# Nanobody mutations against YbeY

The target is the bacterial rRNA maturation RNase YbeY.

Target sequence: MLNIVSSSRYKINRKLVKTVFSEVLTGYGIPDNAIFNLIFVGKKKMKDISAKYKKENVALPVLSFAYNDRMKNPDSESPFGEIFICYPQAVLLAAERQKKVDIIMTQLIKHGIENILK

Starting nanobody, numbered sequentially along its chain: EVQLVESGGGLVQPGRSLTLSCAASGFISIIQWMGWYRQAPGKQRELVAAIKGDSTNYADSVKGRFTISRDNAKNSIYLQMNSLRPEDTALYYCAAARDSRLFVTFYWGQGTQVTVSS

A model of the two together, with the target as the first chain:
Amino acid sequence: MLNIVSSSRYKINRKLVKTVFSEVLTGYGIPDNAIFNLIFVGKKKMKDISAKYKKENVALPVLSFAYNDRMKNPDSESPFGEIFICYPQAVLLAAERQKKVDIIMTQLIKHGIENILK
Amino acid sequence: EVQLVESGGGLVQPGRSLTLSCAASGFISIIQWMGWYRQAPGKQRELVAAIKGDSTNYADSVKGRFTISRDNAKNSIYLQMNSLRPEDTALYYCAAARDSRLFVTFYWGQGTQVTVSS
């Protein structure tokens, strides 16, 4: 199950994102009921998260939390993983690579999930 | 997958010492950053100490009392906690970060409880 959290001002292709998520989980043999949180944030919020956890005041494009040691926890409220995407940084990356934002977003989400599952 | 196993928590009297250990296993070849976090009841999780290469970093509240160290041969980090205080009571988590140009992924252990009380 993918929980998408975003400001309404970000243009997120939710159908495409859910398709990518399902394809990656299926490829790794992960059950459909595995909880993942996908959170889209701005630069300020990403800097705050990065400073809290890495002590670096930078807006990373993607920051992920893998809870693999907690996957067998009976607490059903615990996510399998959380993926933070800095939406402005994803837009910038798309411009730098001369690609559509949806394509860059798909690549970032796929790689973020794979890093949790590897 | 990256797995982190903490040990060494317990109940100790104020002023005493305790050593925490965290062993990392799995796909660890690119993990450069490891650290200790703690979460006290009713508080947010906070960084206690981190090690990246030869560089160490400490929360102000533990400087001079806590020492982080690493044994690369055992893929382990340690937290030597001296002069323990009741406010050091918390669940202590080992963390590791997989860092690339675009992605940072954090991996968490299950935590080990440290209780400082008479």

All structures and binding effects described here are computed predictions, not experimental measurements.

## 1. What does T105H do to the starting design?

T105H is computed to be unfavorable, so the starting design stays. With either residue at this CDR3 position, the nanobody cannot be placed reliably on the target, leaving no contacts to explain the difference.

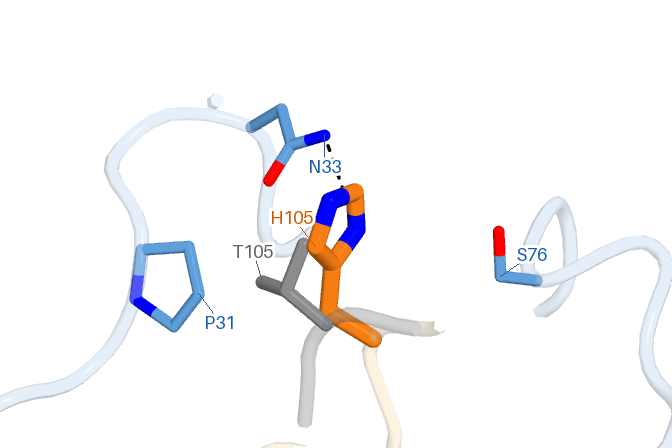
T105H, with the old side chain (gray) overlaid on the pose of the new (orange), near target P31, N33 and S76 (blue). Only one of the repeated predictions is pictured each time, with dashes for its possible hydrogen bonds; the text follows the consensus of the predictions, so the two can differ.

## 2. How does F103S fare?

Predicted affinity rises, and F103S is carried forward. The nanobody now has a well-defined pose, with S103 in CDR3 resting against target V62 and hydrogen bonding to target H111. A small hydroxyl group probably suits this partly polar spot better than a phenyl ring.

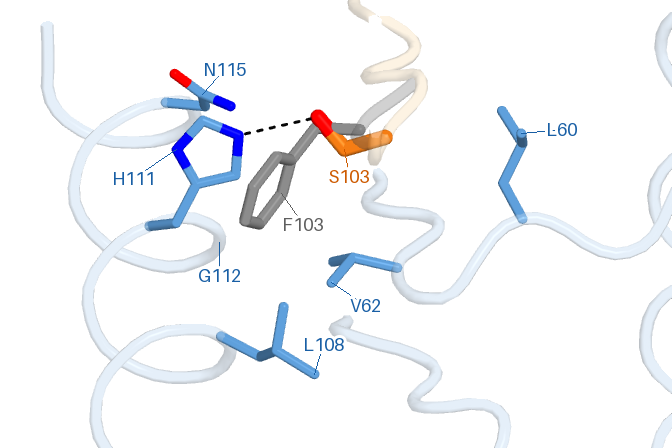
F103S beside target V62, H111 and N115.

## 3. What follows from W33I?

W33I is predicted to impair binding and is dropped. In CDR1, W33 lies against target K54, whereas isoleucine leaves the pose uncertain. The broad indole ring may cover the lysine's hydrocarbon chain in a way isoleucine cannot.

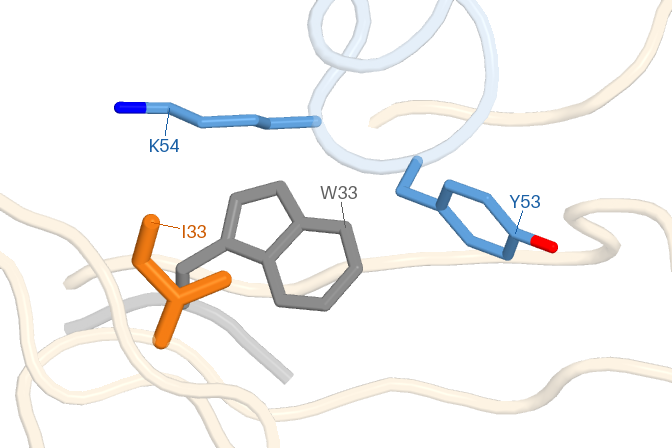
W33I with target Y53 and K54.

## 4. How does Y107F compare?

Y107F leaves predicted affinity about level, and tyrosine is retained. Either ring at this CDR3 position contacts target A66. Removing the hydroxyl costs a hydrogen bond to the backbone of target N115, but binder S103 gains one to N115, which may compensate.

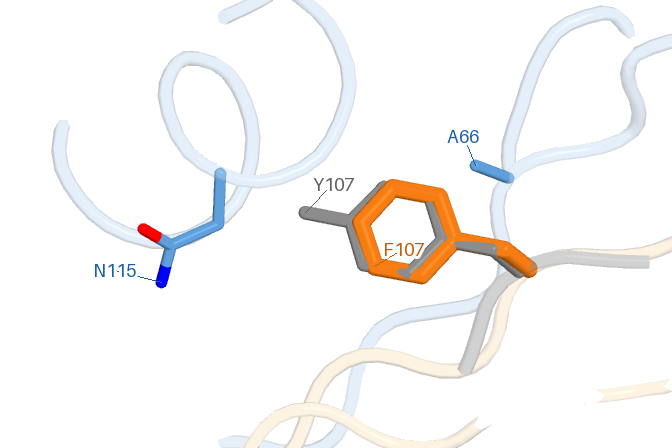
Y107F near target A66 and N115.

## 5. What is the effect of T105S?

Predicted affinity falls sharply with T105S, so threonine stays. T105 in CDR3 fits against target S64 and N115, while the serine design has no dependable pose. Serine keeps the hydroxyl, suggesting that threonine's methyl group matters, through packing or by favoring an extended backbone.

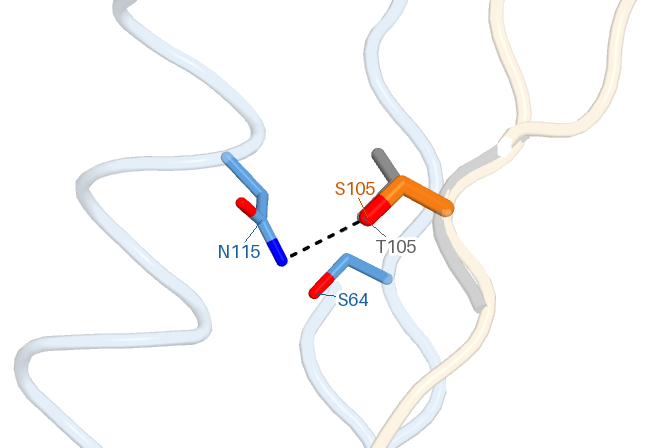
T105S with target S64 and N115.

## 6. Where does Q32D rank?

Q32D comes out ahead in the prediction and joins F103S in the best design so far. Neither residue at this CDR1 position makes steady contact with the target, so the effect looks indirect.

Binder V2 gains a backbone hydrogen bond with target K118, and binder Q44 meets target K52, though binder R98 nears the like-charged K118. Binder K52 loses both a potential repulsion with target K54 and a salt bridge to target E56, and binder L102 leaves target L93. These mixed shifts offer no single explanation.

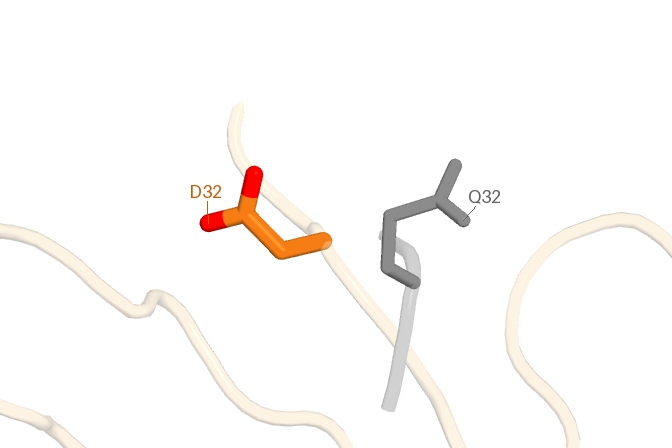
Q32D, with no target residue close enough to draw.

## 7. What happens with V104H?

V104H is expected to reduce affinity greatly and is discarded. V104 in CDR3 nestles among target K54, L60 and L63, with backbone hydrogen bonds to target V62 and S64. Histidine keeps most of this but loses L63. Its larger, polar ring probably fits this hydrophobic spot poorly, despite gains elsewhere such as a backbone bond between binder W108 and target N68.

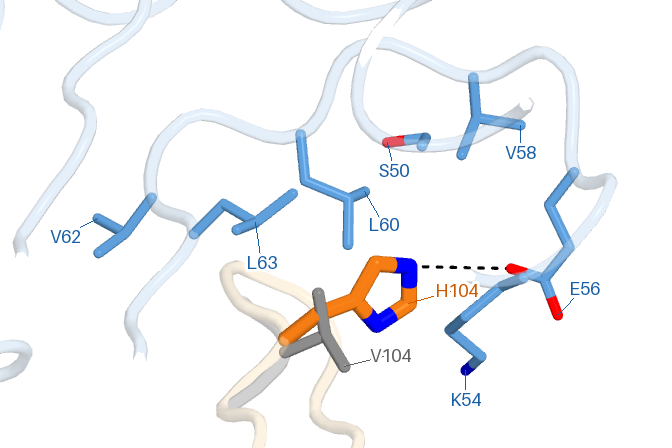
V104H among target K54, L60, V62 and L63.

## 8. How does the prediction respond to L102Y?

L102Y comes out far behind in the prediction, and leucine remains. L102 in CDR3 forms a backbone hydrogen bond with target V62, but with tyrosine no clear binding arrangement emerges. The long aromatic side chain may be hard to accommodate here.

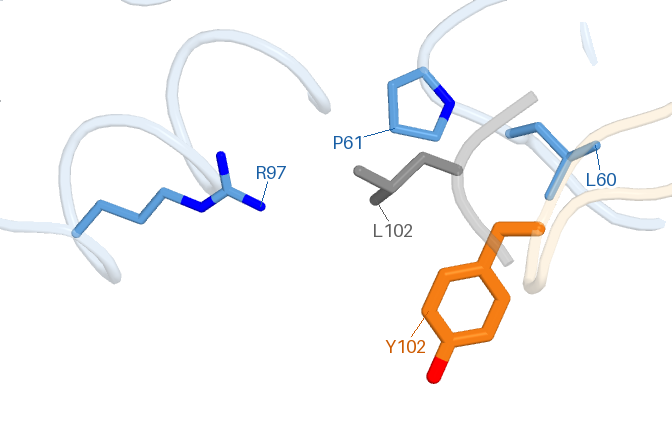
L102Y overlaid on the earlier pose, near target L60, P61 and R97.

## 9. What does A97V do?

A97V is predicted to improve binding greatly and is kept. Neither side chain at this CDR3 position touches the target consistently. Binder E1 even loses a salt bridge to target R70, and binder Q44 its contact with target K52, so the contacts do not explain the gain. Valine might brace the base of the loop.

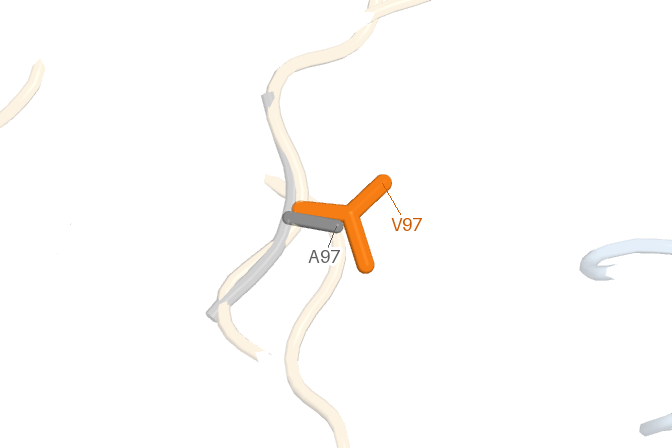
A97V, with no target residue within drawing range.

## 10. How does L102D fare?

L102D is computed to be strongly unfavorable and is set aside. The nanobody adopts a different pose, in which residue 102 pairs with the backbone of target S64 instead of V62. The aspartate lies against target H111 and hydrogen bonds to it and to target N115. Its charge may favor these polar partners at the expense of the original strand alignment.

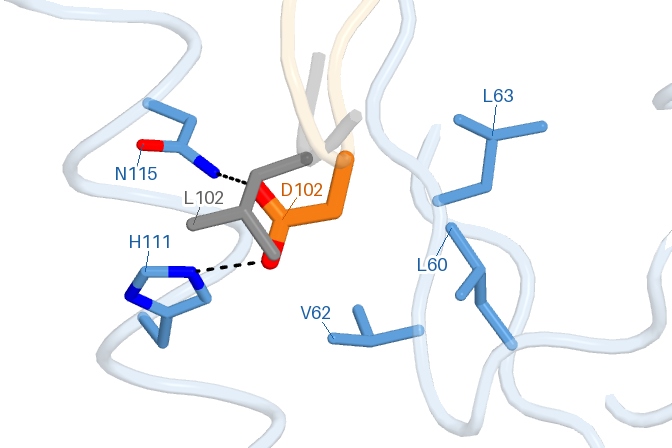
L102D, with the old binder overlaid on the new pose, near target V62, H111 and N115.

## 11. What comes of S103W?

S103W is expected to reduce affinity, so serine stays. Tryptophan contacts target V62, L108 and H111 but gives up serine's hydrogen bond to H111, and neighboring binder V104 loses target L63. The added surface apparently does not repay those losses.

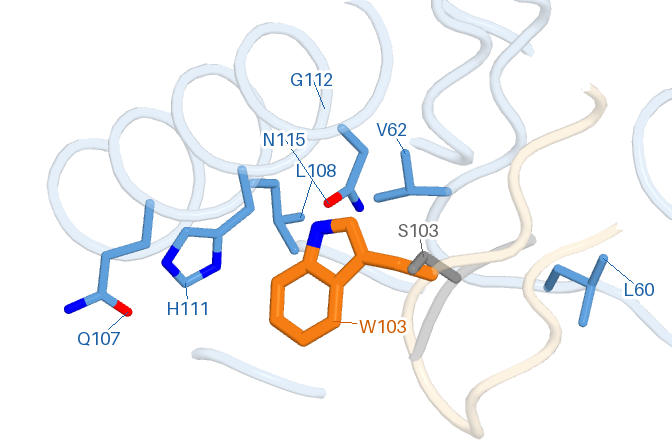
S103W beside target V62, L108 and H111.

## 12. Where does L102S rank?

With L102S, predicted affinity falls steeply, and the mutation is dropped. The pose becomes uncertain, although serine could in principle make leucine's backbone bond to target V62. This suggests that the side chain's hydrophobic character matters too.

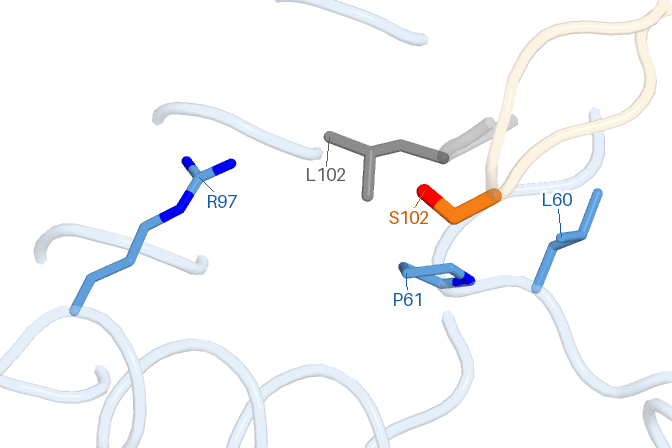
L102S overlaid on the earlier pose, with target L60, P61 and R97.

## 13. What is the effect of F106Y?

F106Y is predicted to impair binding severely, so phenylalanine is retained. F106 in CDR3 sits among target Y53, K54, L63 and F65, and pairs with the backbone of target S64 and A66. Tyrosine loses only the K54 contact. The large penalty may reflect the cost of burying a hydroxyl in mostly nonpolar surroundings.

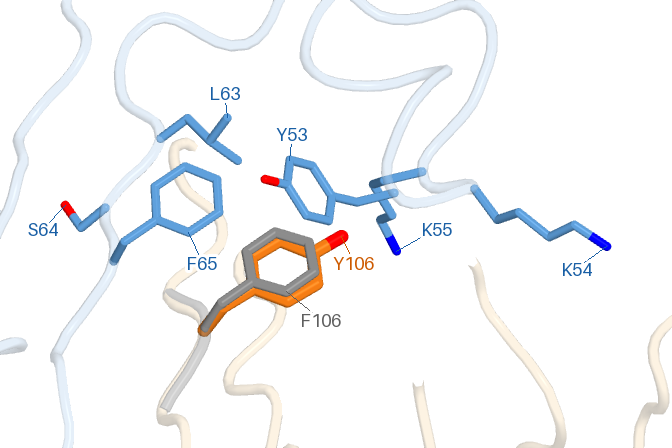
F106Y among target Y53, K54, L63 and F65.

## 14. How does L102V compare?

L102V is computed to be roughly neutral, and the best design so far keeps leucine. Valine preserves the backbone bond to target V62 and touches target P61, while binder Q44 regains target K52. Alongside tyrosine, aspartate and serine, this points to a preference for aliphatic side chains.

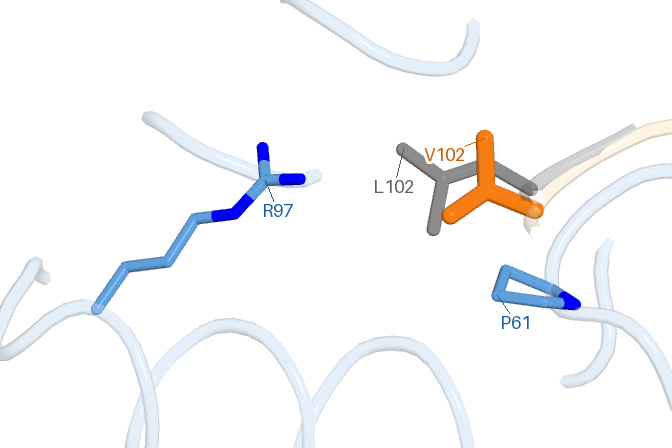
L102V near target P61 and R97.

## 15. What happens with S103H?

S103H comes out far behind in the prediction and is not kept. Serine's contacts with target V62 and H111 give way to an unresolved pose. Every ring tried here trails serine, but size alone cannot be the reason, since the larger tryptophan costs less than histidine.

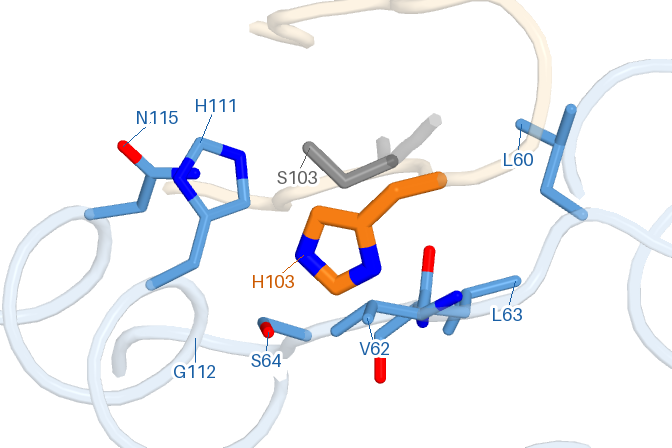
S103H overlaid on the earlier pose, near target V62, H111 and N115.

## 16. What does D99E do?

D99E is expected to enhance affinity and is adopted. Both acids at this CDR3 position form a salt bridge with target K54 while lying near the like-charged target E56. Glutamate's extra methylene may allow a better bridge geometry, and binder L102 also regains contact with target L93.

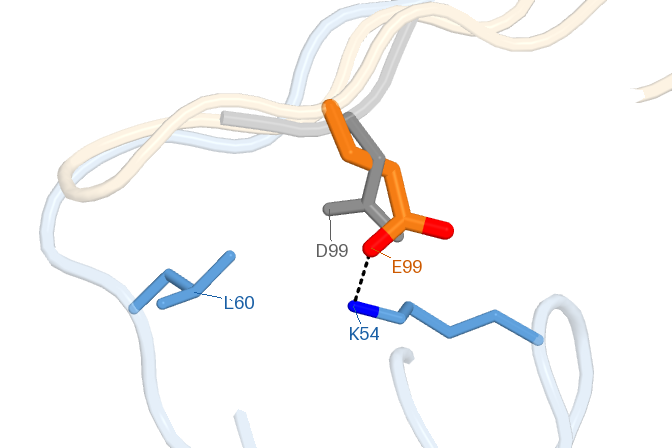
D99E with target K54 and L60.

## What does YbeY want from a binder?

The best design overall carries Q32D+A97V+D99E+F103S. It has a confidently modelled interface and comes out far ahead of the start in the prediction.

Final sequence: EVQLVESGGGLVQPGRSLTLSCAASGFISIIDWMGWYRQAPGKQRELVAAIKGDSTNYADSVKGRFTISRDNAKNSIYLQMNSLRPEDTALYYCAAVRESRLSVTFYWGQGTQVTVSS

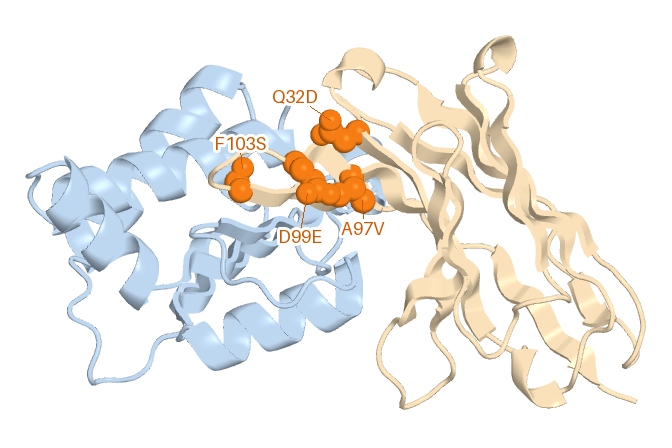
The final complex, with the target pale blue, the binder pale orange and side chains that differ from the start as orange spheres.

The predictions favor an extended CDR3 whose backbone pairs with target V62, S64 and A66, through binder L102, V104, F106 and the adjoining framework W108. Along it, they prefer an aliphatic residue at 102, a small hydrogen-bonding serine at 103, nonpolar valine and phenylalanine at 104 and 106, and threonine at 105. Either tyrosine or phenylalanine serves at 107.

Around this strand, they favor tryptophan at binder position 33 and glutamate at 99, both engaging target K54. Aspartate at 32 and valine at 97 appear to help indirectly.

The predictions argue against tyrosine, aspartate or serine at 102, rings at 103, added polarity at 104 or 106, and replacing binder W33 or T105 with the alternatives tried.